Mutational analysis of a minibinder against a Carnobacterium carbohydrate deacetylase

The target is a carbohydrate deacetylase from Carnobacterium.

Target sequence: MKLIVNADDFGLSKGVNYGIIEAHRSGIVTSTTLMVNMPGFSSAVALAKENPSLGVGIHLVLTAGQPIAENVSSLTDQKTNNFYKKEDYSEKVLVTEVEKEWEAQIQQFKQTGLSMTHIDSHHHVHMNPSLLPLVLKLAEKYQVPLRQSHHDLNTGAKIEELTPTVRHTTNFDAGFYASEATVEKLNQLLQSYQAVESLEIATHPAFIDNDLLALSSYTKKRLDELDILTSNEVKNKIASLGIERINYSQLT

Starting binder sequence: MNKKEFIEYLEKIHNLIKNAHLSKEIKKALFKNLKKIEKLYDTSIKKAIEELRKLKKNVKFASSDEDFELKVDEVAHELIEKLKKM

Backbone model:
């Protein structure tokens, strides 16, 4: 099996950035996705350039912070200019304005000079049926892989059902999280998927800083994820199963 | 843990979902998961635990409200830990 261990939320804060770099340098993280509209953006870009073996994709955003495109008023609360929550999108959001904003986010990424390895999204918003066609269009336009859909609530289609051309892993799993962020859970995922061709596991390692505390409710458990992702037990499990760790630039 | 205590935990999770800013379709799917978990108490504690873990993952996927998803995670986890002692 080929495994991508992605650290989500690169760029959210400096504390998140340094935690992700630690999980890469000393741990099993091979891939991360960058939020271009967050306080840690400039720090993340500098760290990514110092760590060229870390694959860096774009983490498209519609649910945190503010848009970077102009004239996308359907995406935000008019008083704060903050993005609406995911739950509001079916009634308020114009897909044409989402496209404008996500194009702007991708252009911001490209201006960094980093090679964009793939696309995913914060809070999995791209898996919404009304937005999935748009993100597939963007993945085709920019010739990059897309994070595979989650199907447990029957709320999204698998990428292979919608297009023959957008690259993706065979499976995606986000079950290593919060109370399930344990060595036992991660080992169970590695064992359960060992026969599939390719797997991405989403993770959220971090060190804690004030920007993170202001921007997310998922805080202290990120330290547990960091400890687990850098542990010898998990590294030994991957080796014992003969798992090859890759990033999305290596996905065929 | 007895069945009354088990039902009290499920009622806490139900109220969190009921009050959440989620679509009617998503709430219906999550309530269906809760009904399945309730029935599994009488037939298989192991399967009830498995469905509670699935519920936590589904809530994370369905919502951008991190406070809500972490509250569900906390209540479900506490219930799982009590069920493991049975």
């Amino acid at each position: 099996m080929k495994l991508i261990v992605n650290a989500d939320d690169f760029g959210l804060s400096k504390g998140v950035n340094y935690g992700i770099i630690e999980a890469h340098r000393s741990g099993i993280v091979t891939s991360t996705t960058l939020m271009v509209n967050m306080p840690g953006f400039s720090s993340a870009v500098a760290l990514a350039k110092e760590n060229p073996s870390l694959g860096v994709g774009i983490h498209l955003v519609l649910t945190a912070g503010q848009p970077i495109a102009e004239n996308v008023s359907s995406l935000t609360d008019q008083k704060t200019n903050n993005f609406y929550k995911k739950e509001d999108y079916s009634e308020k959001v114009l897909v044409t304005e989402v496209e404008k904003e996500w194009e702007a986010q991708i252009q911001q990424f490209k201006q960094t000079g980093l090679s964009m390895t793939h696309i995913d999204s914060h809070h999995h918003v791209h898996m919404n049926p009304s937005l999935l066609p748009l993100v597939l269009k963007l993945a085709e336009k920019y010739q990059v892989p897309l994070r595979q859909s989650h199907h447990d609530l029957n709320t999204g289609a698998k990428i292979e059902e919608l297009t023959p051309t957008v690259r993706h892993t065979t499976n995606f799993d986000a079950g290593f999280y919060a109370s399930e962020a344990t060595v036992e859970k991660l080992n169970q995922l590695l064992q359960s998927y060992q026969a599939v061709e390719s797997l991405e596991i989403a993770t959220h390692p971090a060190f804690i800083d004030n920007d993170l505390l202001a921007l997310s409710s998922y805080t202290k458990k990120r330290l547990d994820e960091l400890d687990i992702l850098t542990s010898n037990e998990v590294k030994n499990k991957i080796a014992s199963l003969g798992i090859e760790r890759i990033n999305y630039s290596q996905l065929t | 843990m007895n069945k009354k205590e088990f039902i009290e935990y499920l009622e806490k999770i139900h109220n969190l979902i009921k009050n959440a800013h989620l679509s009617k379709e998503i709430k219906k799917a999550l309530f269906k998961n809760l009904k399945k978990i309730e029935k599994l108490y009488d037939t298989s504690i192991k399967k009830a635990i498995e469905e509670l873990r699935k519920l936590k993952k589904n809530v994370k996927f369905a919502s951008s409200d991190e406070d809500f998803e972490l509250k569900v995670d906390e209540v479900a986890h506490e219930l799982i830990e009590k069920l493991k002692k049975m």

All structures and mutational effects described here are computed, and none is measured experimentally.

The first candidate introduces K57→I+E69→V+K71→D into the starting binder. K57, in helix 3, lies against target H150 and G175 and forms salt bridges with target D152 and D173. In helix 4, E69 packs against and hydrogen-bonds to target Y177, while K71 has no stable target contact. The set is predicted to be affinity-enhancing, and the candidate becomes the parent, the best design so far and the basis for further mutations. I57 retains the G175 contact, V69 only grazes Y177, and binder L30 meets target L153. The lost polar interactions appear dispensable, although no single mutation can be credited.

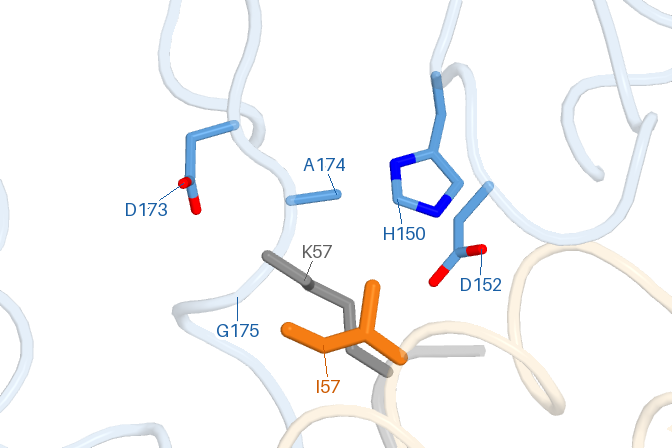
Binder K57→I near target H150, D152, D173 and G175, with the old side chain in gray, the new one in orange and target residues in blue. Here and below, any dashes link polar atoms that lie close in one sampled model; the discussion ignores those that don't recur across predictions.

The next candidate carries K60→I+D67→Y. Binder K60, in helix 3, hydrogen-bonds to target H124 and rests on target Y177; D67, in helix 4, hydrogen-bonds to target S217. Here the pair sharply lowers predicted binding. The candidate cannot be placed reliably on the target, so its contacts offer no explanation.

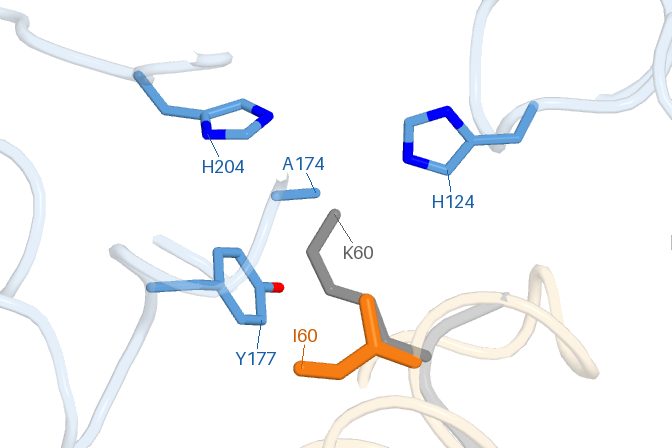
Binder K60→I, superimposed on the parent's pose, near target H124, A174, Y177 and H204.

E66→D+D73→L alters helix 4. Binder E66 hydrogen-bonds to target H123, S216 and the S217 backbone, while D73 lies against target A178 and S179 and hydrogen-bonds to the side chain and backbone of the latter. The computed verdict is greatly worsened binding. D66 reaches only H123, L73 shifts to target Y177, and binder R53 loses its salt bridge to target E180. Leucine cannot reproduce the aspartate's hydrogen bonds, a plausible cost that is not separated here from shortening E66.

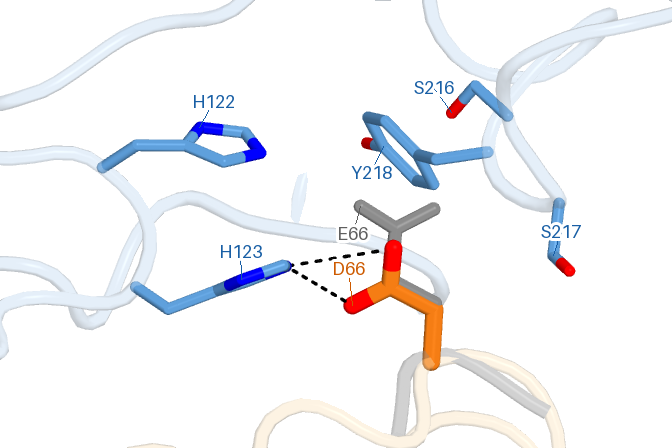
Binder E66→D near target H123, S216 and S217.

In A29→F+D73→S, the binder exchanges a helix 2 alanine touching target L153 and the aspartate bonded to target S179. This set is predicted to underperform the parent by a wide margin. F29 contacts target N154, S73 scarcely reaches target A178 and S179, and binder R53 again leaves target E180. A small polar group may be too short to secure S179, though the bulkier residue 29 could also contribute.

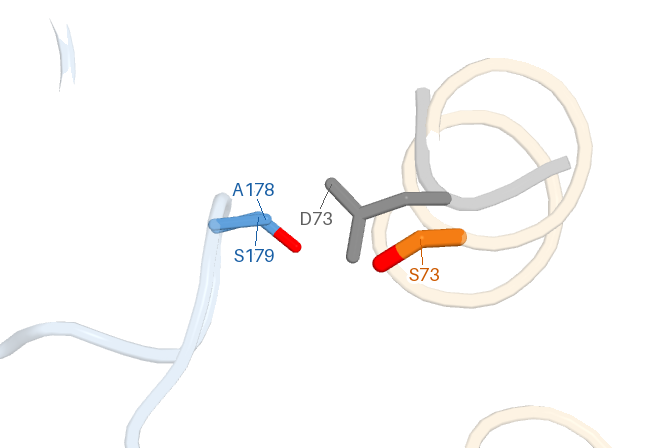
Binder D73→S beside target A178 and S179.

S64→N+L70→T changes a binder loop and the following helix 4. S64 sits against target T63, K86 and H123 and hydrogen-bonds to the K86 backbone, while L70 packs against target Y177, S217 and Y218. The pair is modelled as strongly affinity-reducing. N64 loses K86, and T70 makes no persistent target contact. The loop site probably suits a small residue, and threonine likely offers too little nonpolar surface to span the tyrosines.

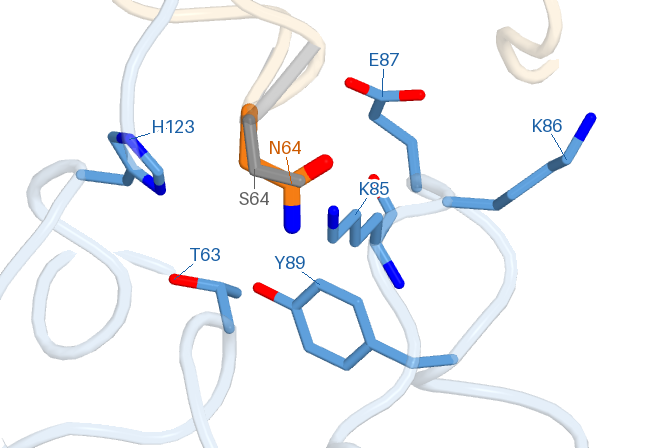
Binder S64→N near target T63, K86, E87 and H123.

K60→F+F61→W+S63→Q affects the end of helix 3 and the adjoining loop. Binder K60 contacts target H124 and Y177, F61 packs among target H124, M127, H150, F172 and A174, and S63 brushes target K86. Here the mutations lower predicted binding. F60 lies against H124, A174 and Y177 without the lysine's hydrogen bond, W61 trades M127 and H150 for target S149 and H151, and Q63 only grazes target E87. Adjacent enlarged side chains may fit poorly despite their extensive contacts.

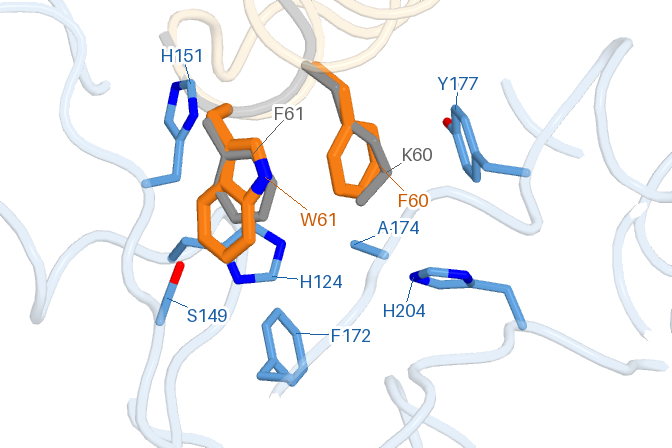
Binder K60→F+F61→W among target H124, S149, H151, F172, A174 and Y177.

N33→Q+H77→Y replaces a helix 2 residue in marginal contact with target L153 and a helix 4 residue resting on target S179. The predicted verdict is roughly steady binding, and the parent is retained. Q33 has no lasting target contact, while Y77 still meets S179, suggesting that either ring serves there.

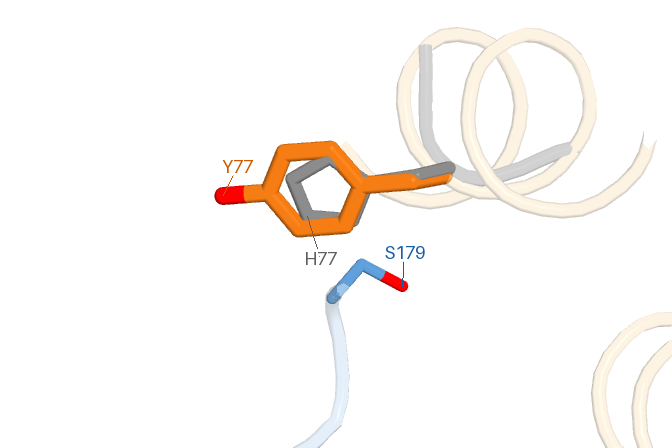
Binder H77→Y beside target S179.

K28→N+H77→A combines a change at binder K28, a helix 2 residue with no stable target partner, with removal of the ring touching target S179. The set approximately matches the parent in computed binding and is not carried forward. N28 remains unengaged, and A77 hardly reaches S179. Packing from position 77 therefore seems to contribute little.

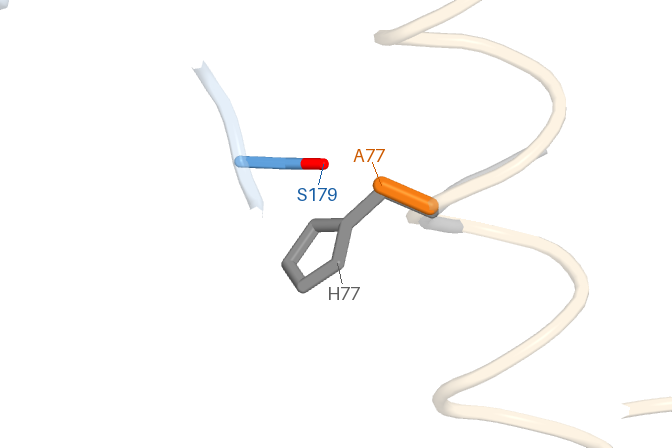
Binder H77→A beside target S179.

K60→F+D73→L pairs substitutions previously tested with other partners. In the parent, K60 engages target H124 and Y177, and D73 engages target A178 and S179. The combination is predicted to be strongly affinity-reducing. F60 packs against target H124, A174 and Y177, and L73 also meets Y177, but the hydrogen bonds of both original residues disappear. Large losses now accompany D73 replacement in different combinations, which implicates its bonds to S179.

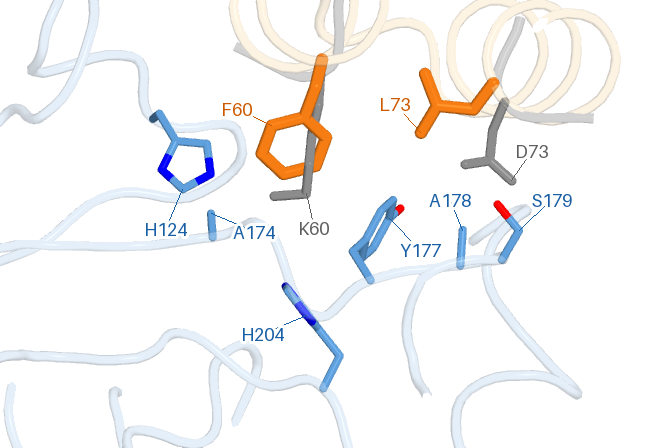
Binder K60→F+D73→L near target H124, Y177, A178 and S179.

F61→I+D65→Y replaces the binder ring lying among target H124, M127, H150, F172 and A174, together with a loop aspartate salt-bridged to target K85. Here the pair lowers modelled binding. I61 keeps a backbone hydrogen bond to target K86 but packs only against H124 and H150, while Y65 rests on target K85 and E87. Reduced packing, loss of the charge pair, or both could be responsible.

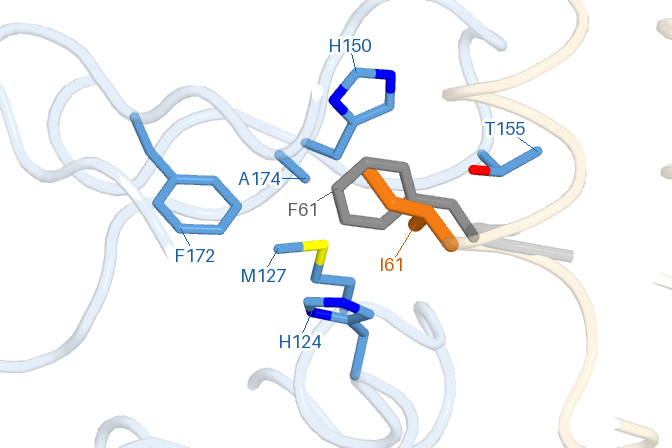
Binder F61→I among target H124, M127, H150, F172 and A174.

The following candidate carries K56→I+S63→A. Binder K56, in helix 3, hydrogen-bonds to target S179 and forms a salt bridge with target E180, whereas S63 only skims target K86. The computed verdict is worsened binding. I56 has no consistent target contact, A63 remains marginal, and binder K60 loses its hydrogen bond to target H124. Removing K56 is the likelier cause, since its long, positively charged side chain complements this polar, acidic target loop.

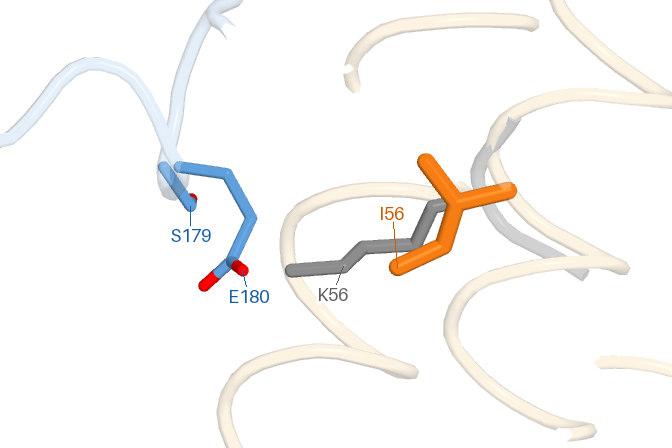
Binder K56→I near target S179 and E180.

N58→D+E66→D+L70→I spans helices 3 and 4. Binder N58 hydrogen-bonds to target H150 and touches L153, E66 bonds to target H123, S216 and S217, and L70 contacts target Y177, S217 and Y218. The set is predicted to roughly match the parent, which stays in place. D58 bonds to target H151 instead of H150, D66 keeps only H123, and I70 retains S217 and Y218. These conservative changes appear tolerable together, which points further to D73→L as the main liability in E66→D+D73→L.

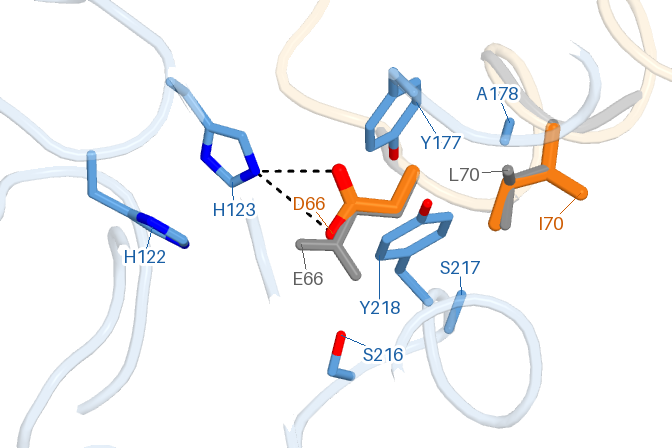
Binder E66→D+L70→I near target H123, Y177, S216, S217 and Y218.

K60→M+F61→L places aliphatic side chains at neighboring helix 3 positions. Binder K60 bonds to target H124 and lies on Y177, while F61 contacts target H124, M127, H150, F172 and A174. The pair is computed to be affinity-enhancing, and this candidate becomes the parent. M60 packs against A174 and Y177, while L61 retains H124, H150 and the backbone bond to target K86. Because residue 61 loses packing, the gain may come from flexible, uncharged methionine fitting beside Y177, but the effects are not isolated.

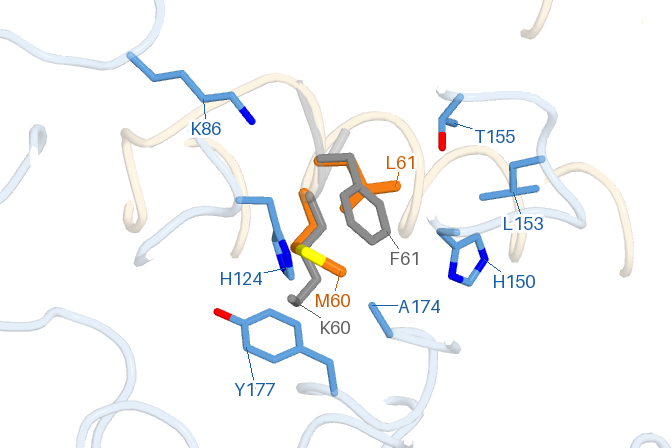
Binder K60→M+F61→L near target K86, H124, H150, A174 and Y177.

R53→N+L61→F replaces a helix 3 arginine salt-bridged to target E180 and restores the ring where leucine touches target H124 and H150. Here the pair raises predicted binding, and both mutations pass into the new parent. N53 only brushes target L153 and E180. F61 loses the backbone bond to target K86 but packs among target H124, M127, H151, N154, F172 and A174; binder N58 gains a hydrogen bond to N154, and binder M60 reaches H124. Fuller occupation of this site plausibly outweighs the lost polar contacts, although R53→N may itself contribute.

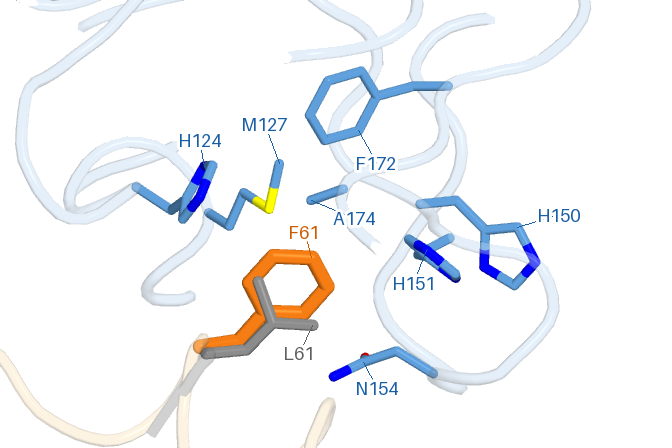
Binder L61→F among target H124, M127, H151, N154, F172 and A174.

I57→T+D73→E alters binder I57, now packed against target H151 and L153, and lengthens the carboxylate side chain bonded to target S179. The modelled verdict is worsened binding. E73 preserves the S179 hydrogen bonds, but T57 has no stable target contact, and binder K56 loses its own bond to S179. The cost may reflect lost hydrophobic packing at 57 or altered spacing around the longer glutamate.

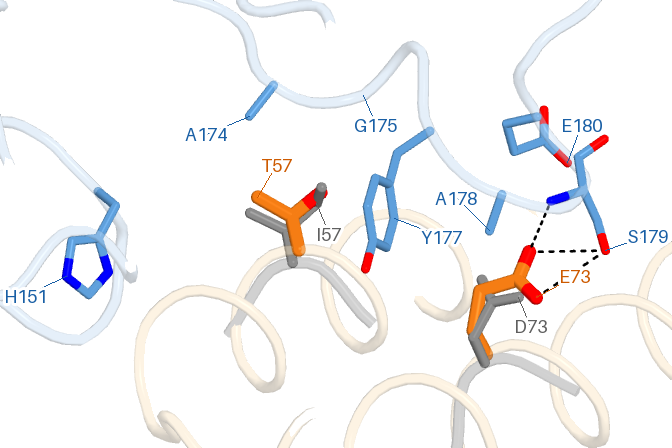
Binder I57→T+D73→E near target H151, G175, A178, S179 and E180.

I57→N+N58→D+M60→E makes helix 3 more polar. In the parent, I57 contacts target H151 and L153, N58 bonds to target N154, and M60 lies against target H124 and Y177. The set is predicted to underperform the parent. N57 makes only glancing contact with target H151 and G175, and E60 keeps Y177 alone, although D58 gains hydrogen bonds to H151. The added polar interactions apparently fail to replace nonpolar packing at 57 and 60.

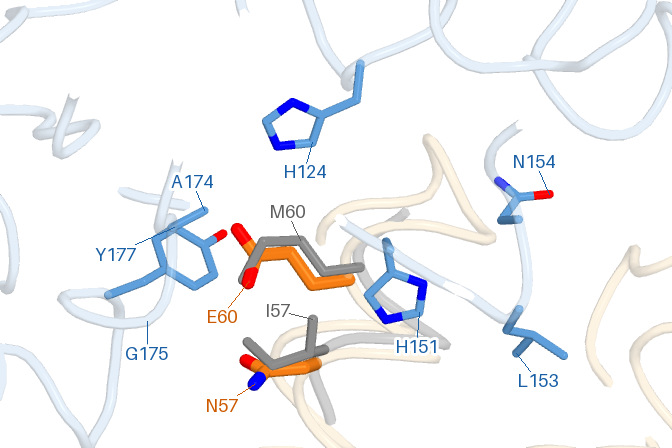
Binder I57→N+M60→E near target H124, H151, L153, G175 and Y177.

Y41→F+M60→Y changes a helix 2 tyrosine with no sustained target contact and the methionine touching target H124 and Y177. The pair is predicted to be affinity-reducing. F41 remains unengaged, while Y60 hydrogen-bonds to H124 and packs against target H124, A174 and Y177. These local contacts do not explain the decline. Elsewhere, binder S23 loses its bond to target D88 and binder K54 leaves target L153, so the rigid ring may shift the binder's seating.

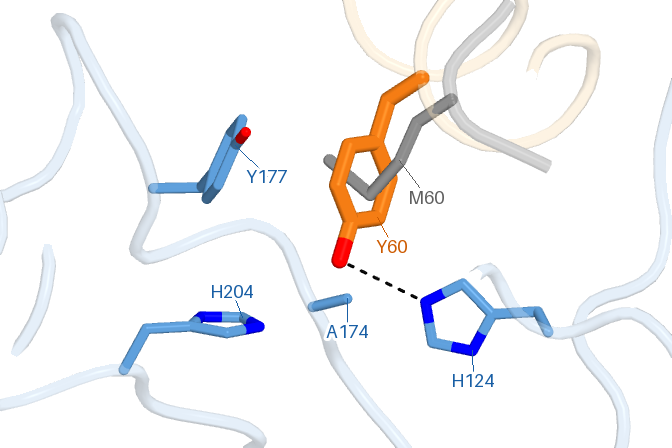
Binder M60→Y near target H124, A174, Y177 and H204.

The best design overall is the parent established by R53→N+L61→F. Relative to the start it carries R53→N+K57→I+K60→M+E69→V+K71→D, with F61 restored. It is predicted to bind far better than the starting design, and its interface is modelled with confidence.

Final binder sequence: MNKKEFIEYLEKIHNLIKNAHLSKEIKKALFKNLKKIEKLYDTSIKKAIEELNKLKINVMFASSDEDFVLDVDEVAHELIEKLKKM

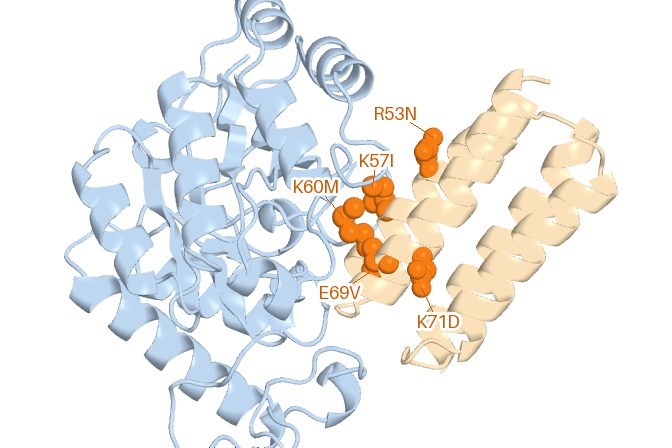
The final complex, with the target in pale blue, the binder in pale orange and side chains that differ from the start as orange spheres.

Against this target, the predictions favor a nonpolar patch on binder helix 3 flanked by specific polar contacts. The preferred combination has isoleucine at 57 against target H151 and L153, flexible methionine at 60 against target H124 and Y177, and phenylalanine at 61 reaching target H124, M127, F172 and A174. On helix 4, position 70 favors leucine, or possibly isoleucine, beside target S217 and Y218.

Around this patch, the predictions favor aspartate at 73 for target S179, lysine at 56 for target S179 and E180, and a small serine at 64 beside target T63 and H123. Acidic binder residues at 65, 66 and 67 complement target K86, H123, S216 and S217, whereas positions 28, 33 and 77 tolerate the changes tested. The predictions disfavor replacing D73, especially with leucine or serine, as well as threonine or asparagine at 57, aromatic residues, isoleucine or glutamate at 60, tryptophan or isoleucine at 61, and threonine at 70. Because every candidate combines mutations, these preferences for individual positions remain inferences.